# Fitting a nanobody to a T9SS sorting domain

A protein surface made of strands and loops poses a mixed chemical problem. Its nonpolar side chains favor burial, while its charged groups and exposed backbone need new partners if a binder displaces their water. The target here was a T9SS type A sorting domain-containing protein from Psychroserpens, possibly just one domain of it, and the binder was a 124-residue nanobody. All structures and binding effects are model predictions, which experiments might not bear out.

Target sequence: MTYNGLINLLTLNSPRPIDTIEVFNMLGQRIIGVDSQNTIQNIDMSNVQSGAYIVMVSIGDQTKAIRVIKQ

Starting nanobody: QVQLQESGGGLVQAGGSLRLSCTVSGRLSRFYQLGWFRQAAGKGREFVAAMSWSSGSTYHTDSVKGRFTISKDSAKNTMYLQMNSLKPEDTAVYYCAHRGYYSLNFAASQFDNWGQGTQVTVSS

Residues are numbered sequentially along each chain, without an antibody numbering scheme. Each variant was built on and compared with the reference, meaning the best design up to that point. The first reference was the starting nanobody, which the model could not place reliably on the target.

## Position 102 in CDR3

The first variant changed the binder's Tyr102, which had no dependable contacts, to Arg. By the model, it was less likely to bind. Its placement remained uncertain, so no contact explained the decline.

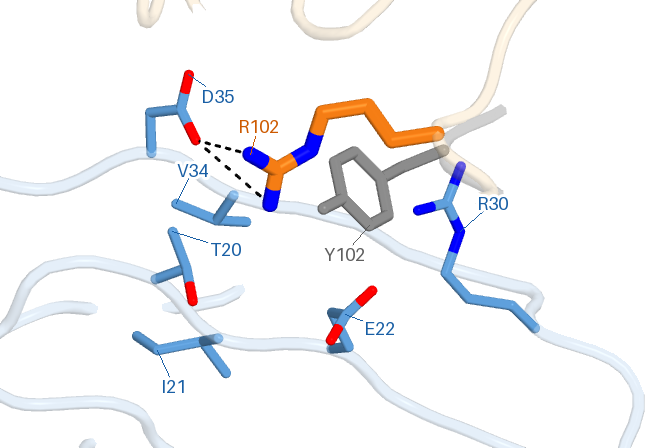
Tyr102 to Arg near target Glu22, Arg30 and Asp35, with the old binder overlaid on the new pose, the old side chain gray, the new one orange and target residues blue. Only one of the repeated predictions is pictured each time, with dashes for its possible hydrogen bonds; only those that persist from model to model count as bonds in the text.

Next came Tyr102 to Ile, from the same unsettled start. Predicted binding became far more likely, and this variant became the reference. Ile102 lay against target Ile32 and Gly33, and its backbone hydrogen-bonded to that of Gly33. A β-branched residue favors an extended backbone, which probably helped it pair with this strand while covering nonpolar surface.

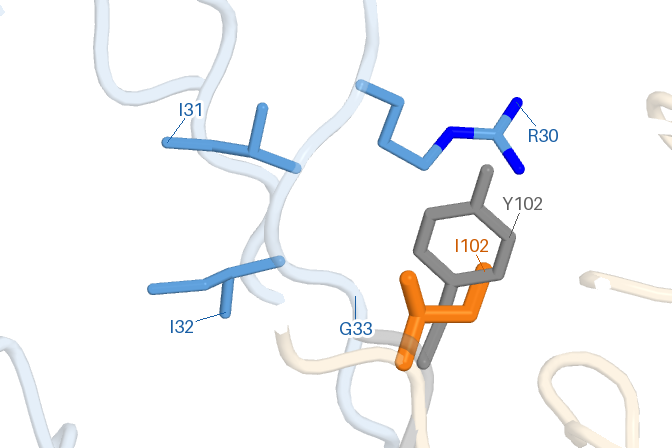
Tyr102 to Ile, with target Arg30, Ile31, Ile32 and Gly33.

## CDR1 and CDR3 along the target strand

In CDR1, Ser29, which grazed target Asp35, was changed to Ile. The model judged binding far less likely and could no longer settle on a pose. A bulky nonpolar group may have been unwelcome beside the carboxylate, or may have distorted the loop.

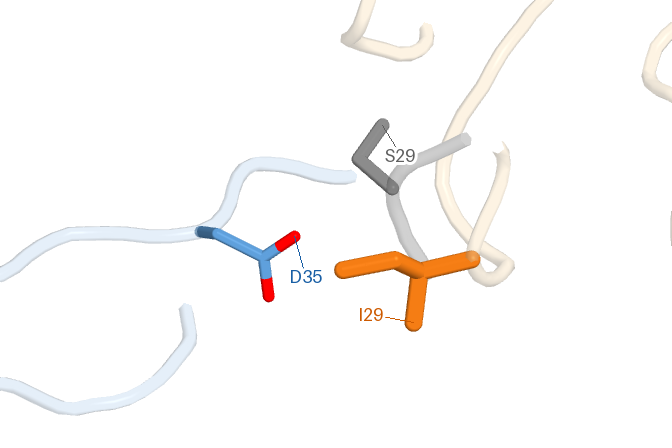
Ser29 to Ile, overlaid on the earlier pose beside target Asp35.

Ser29 to Gly was then combined with Asn105 to Ala, where the asparagine had rested against target Asn47. The pair lowered the predicted chance of binding. Gly29 made no lasting contact, while Ala105 still met Asn47. This variant alone could not apportion the loss.

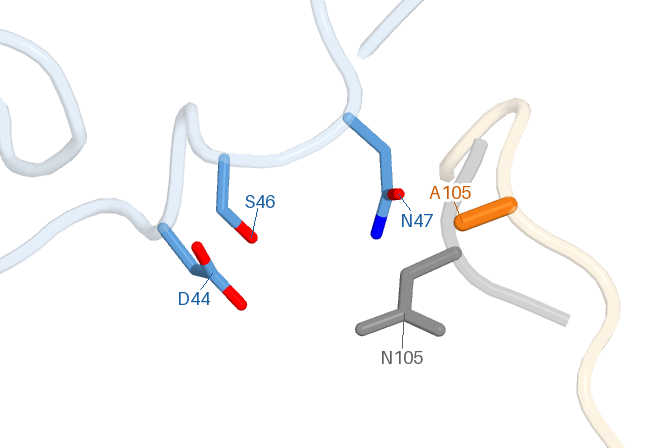
Asn105 to Ala, with target Asp44, Ser46 and Asn47.

The binder's Tyr101 only brushed target Gly33 and Val34 before it was changed to Gly. This variant was less likely to bind in the model. Gly101 kept a faint touch on Gly33, but in CDR1, Arg30 lost its packing with target Thr20, and Phe31 with target Asp35. The ring may have helped support the neighboring loop.

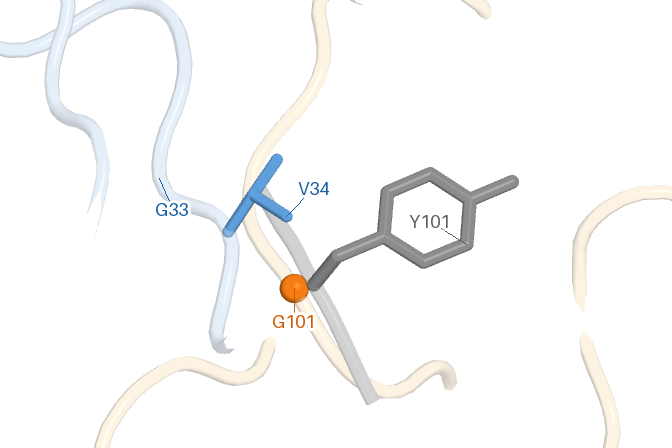
Tyr101 to Gly, with target Gly33 and Val34.

Asn105 to Ala was then made alone, again at the contact with target Asn47. Binding was predicted to be less likely. Ala105 kept that contact, and the backbones of binder Arg30 and Phe31 gained hydrogen bonds to target Asp35, although Phe31 stopped packing against it. The amide perhaps suited its polar neighbor better than a methyl did.

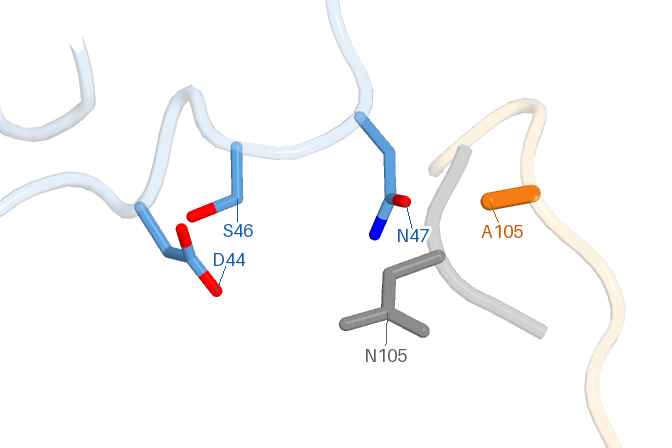
Asn105 to Ala as a single replacement, with target Asp44, Ser46 and Asn47.

The binder's Arg30, which leaned on target Thr20 and formed a salt bridge with Asp35, was replaced by Asn. The computed likelihood of binding fell steeply, and no reliable pose remained. Short and neutral, asparagine could not reproduce the charge pair, which was probably an anchor.

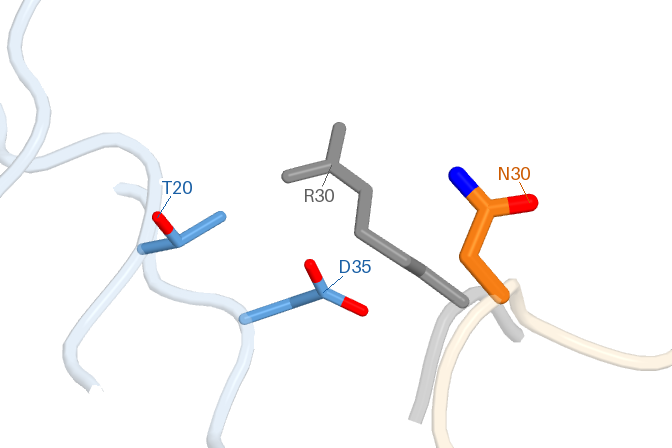
Binder Arg30 to Asn, overlaid on the earlier pose with target Thr20 and Asp35.

Leu104 to Gly removed a binder side chain that sat against target Ile31. By the model, this variant was far less likely to bind. It had no trustworthy placement, plausibly because it gave up a hydrophobic contact and loosened CDR3 at once.

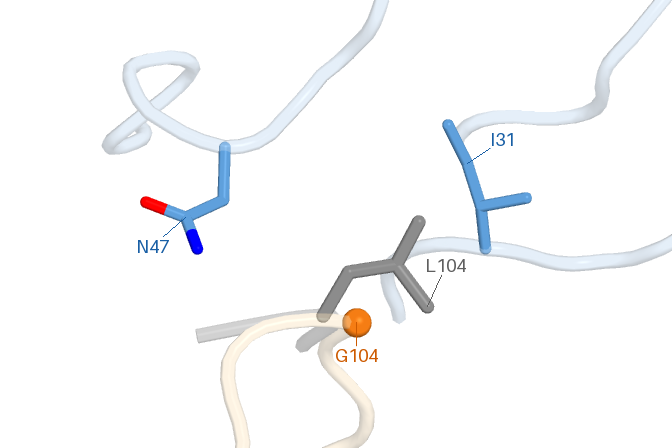
Leu104 to Gly, with target Ile31 and Asn47.

Ser29 to Phe came together with Tyr59 to Asn in CDR2. The old residues had made only glancing contacts, with target Asp35 and Arg30 respectively. Binding became much less likely in the prediction, and the pose was uncertain. Bulk at 29 was a suspect, given the isoleucine result, but the loss of Tyr59 could also have contributed.

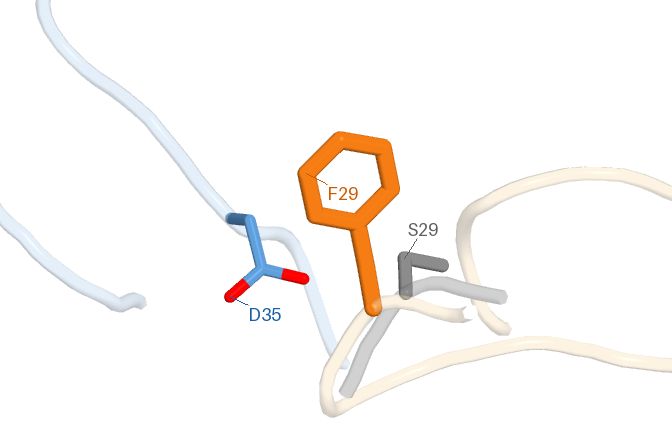
Ser29 to Phe, with target Asp35.

Another variant paired Tyr101 to Arg with Leu104 to Ala, altering the light contact with target Gly33 and Val34 and the firmer one with Ile31. The model rated it less likely to bind. Arg101 lay against Val34, and Ala104 met target Asn47 instead of Ile31. Leaving Ile31 may have been costly, though neither replacement was tested alone.

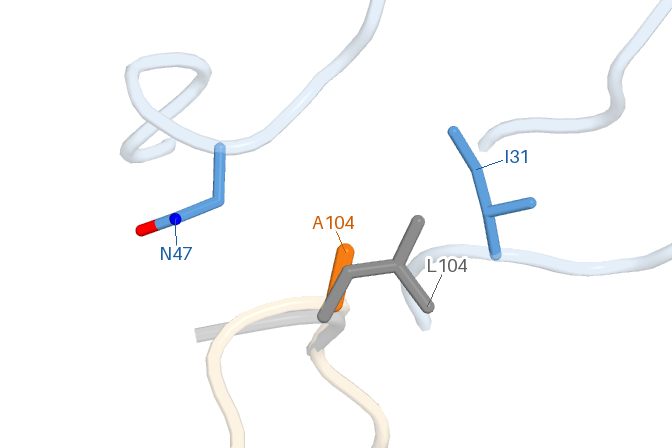
Leu104 to Ala, with target Ile31 and Asn47.

The binder's Phe31, which spread across target Thr20, Glu22, Arg30, Gly33, Val34 and Asp35, was changed to Lys. Predicted binding was far less likely, with no dependable pose. Despite the two acidic neighbors, a flexible cation apparently could not substitute for a flat ring lying over the strands.

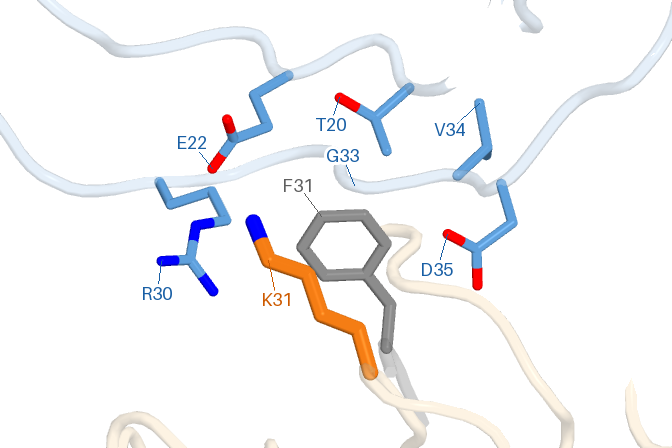
Phe31 to Lys, overlaid on the earlier pose with target Thr20, Glu22, Arg30, Gly33, Val34 and Asp35.

## CDR2 and the margins of the interface

Ser55 to Glu, at a CDR2 position with no persistent target contact, was combined with Tyr101 to Phe, where the ring skimmed target Gly33 and Val34. The model found this variant more likely to bind, and both replacements were carried forward. Glu55 formed a salt bridge with the target's Arg30, while Phe101 kept the same light contacts. The new charge pair was an appealing explanation, but its effect was not separated from that of removing the hydroxyl.

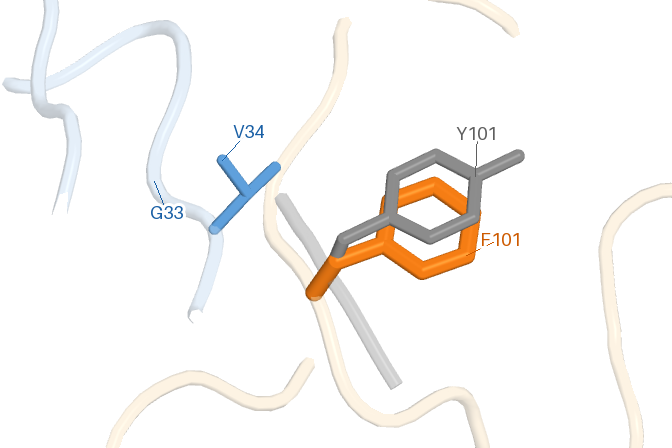
Tyr101 to Phe, with target Gly33 and Val34.

Tyr32 to Gly removed a CDR1 ring that had no regular contact with the target. The predicted chance of binding rose, making this the new reference. Gly32 made no regular contact either, so the gain had no direct explanation at the interface. Extra room or backbone freedom beside Phe31 was one possibility.

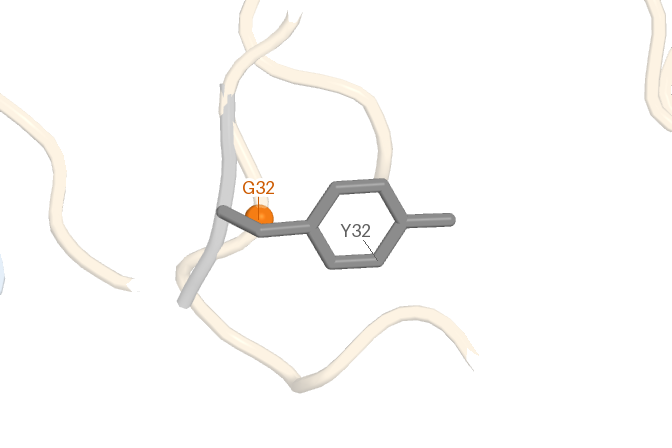
Tyr32 to Gly, with no target residue close enough to be drawn.

Ser29, by now without a consistent target contact, went to Ile, while Asn105, still against target Asn47, went to Val. Together they made binding far less likely, by the model. The pose shifted, with Ile29 grazing target Asp35 and Val105 losing contact. Binder Arg27 reached target Gln37, and the CDR1 backbone gained hydrogen bonds to Asp35. However, Glu55 lost its salt bridge, Phe101 left target Val34, and Ile102 left target Arg30. The new contacts apparently did not make up for those lost.

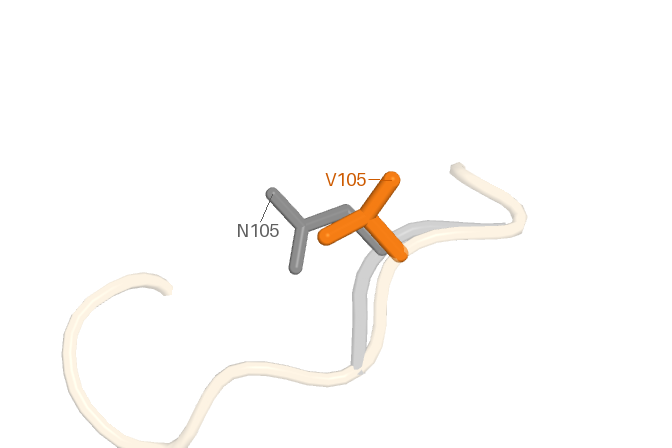
Asn105 to Val, with the old binder overlaid on the new pose and no target residue close enough to be drawn.

## CDR3 around target Ile31 and Asn47

The binder's Leu104, resting on target Ile31, was changed to Tyr. The modelled chance of binding dropped sharply. Tyr104 still lay against Ile31, so the contacts did not account for the drop. Taken with the smaller residues tried here, this suggested that leucine's particular size and shape mattered.

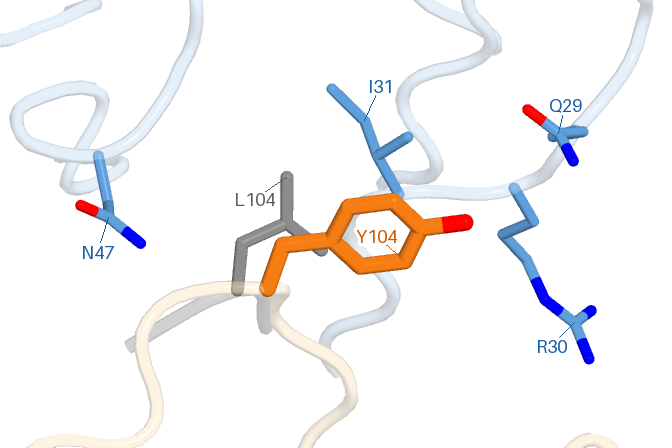
Leu104 to Tyr, with target Gln29, Arg30, Ile31 and Asn47.

Asn105 to Gly took away the side chain that met target Asn47. This left the nanobody less likely to bind, according to the model. Gly105 hardly reached Asn47, and Leu104 picked up a contact there. As with alanine, the missing amide was a plausible cause.

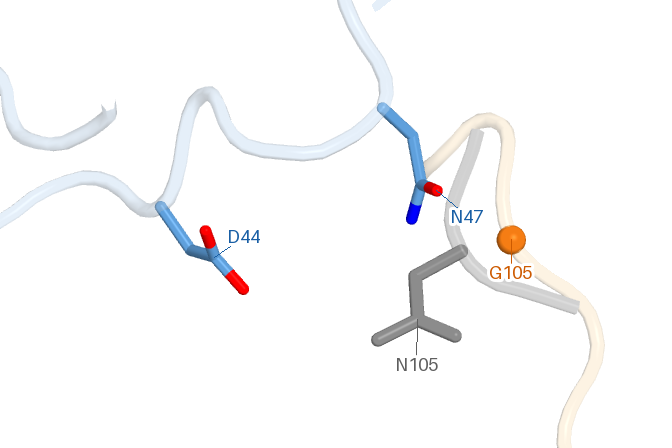
Asn105 to Gly, with target Asp44 and Asn47.

Ile102 to Tyr restored the starting residue where isoleucine now lay against target Arg30, Ile31 and Ile32 and paired with the Gly33 backbone. Binding was computed to be less likely. Tyr102 kept all of these, added packing on Gly33 and hydrogen-bonded to the backbone of target Arg30, but Phe101 came away from target Val34. The larger ring may have made its contacts at its neighbor's expense.

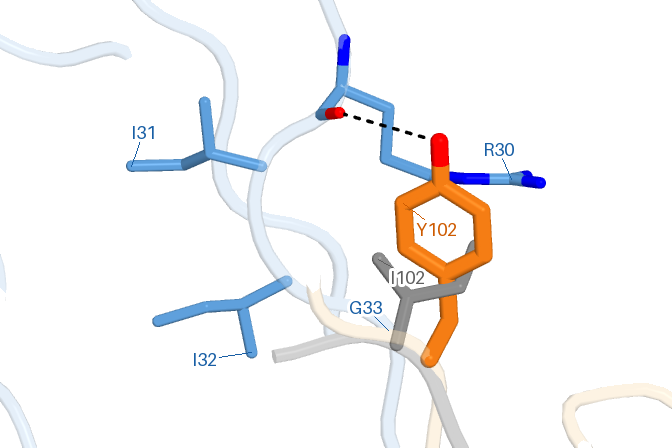
Ile102 to Tyr, with target Arg30, Ile31, Ile32 and Gly33.

Ile102 to Tyr, at that same strand contact, was also combined with Ala107 to Leu, where alanine had no stable target contact. The model put the chance of binding below that of the reference. Tyr102 behaved as before, and Phe101 again left Val34. Leu107 brushed target Asn47, Asn105 hydrogen-bonded to that residue's backbone, and Leu104 reached target Gln29. These additions seemingly could not offset the tyrosine.

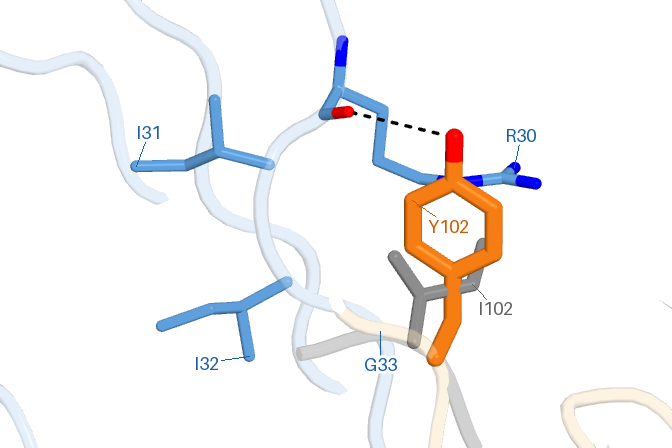
Ile102 to Tyr in the double variant, with target Arg30, Ile31, Ile32 and Gly33.

## What the target asks of a binder

The best design carried Tyr102 to Ile, Ser55 to Glu, Tyr101 to Phe and Tyr32 to Gly. By the model, it was far more likely to bind than the starting nanobody, although confidence in its interface was only moderate.

Final nanobody: QVQLQESGGGLVQAGGSLRLSCTVSGRLSRFGQLGWFRQAAGKGREFVAAMSWSEGSTYHTDSVKGRFTISKDSAKNTMYLQMNSLKPEDTAVYYCAHRGFISLNFAASQFDNWGQGTQVTVSS

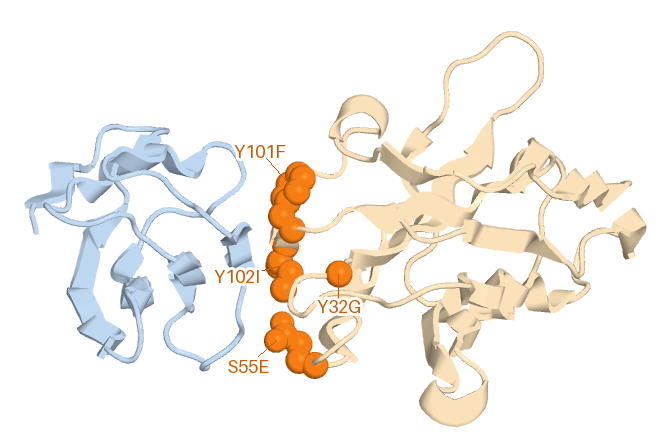
The final complex, with the target pale blue, the binder pale orange and side chains that differ from the start as orange spheres.

The predictions favored a binder that followed the target strand from Ile31 to Asp35. In CDR3, that meant isoleucine at 102 with its backbone paired to target Gly33, leucine at 104 on Ile31, an aromatic ring at 101 by Val34, and asparagine at 105 against Asn47. In CDR1, it meant a broad ring at 31 and arginine at 30 to pair with target Asp35. An acid at 55 complemented the target's own Arg30, though it was never tested alone, and glycine was preferred to tyrosine at 32.

The model disfavored bulky nonpolar residues at 29, loss of the charge at 30, lysine at 31, arginine or tyrosine at 102, and trimming 101 or 105 to glycine. At 104, both smaller and larger side chains fared worse than leucine. Extra contacts were a poor guide to predicted binding when they came at the cost of existing ones.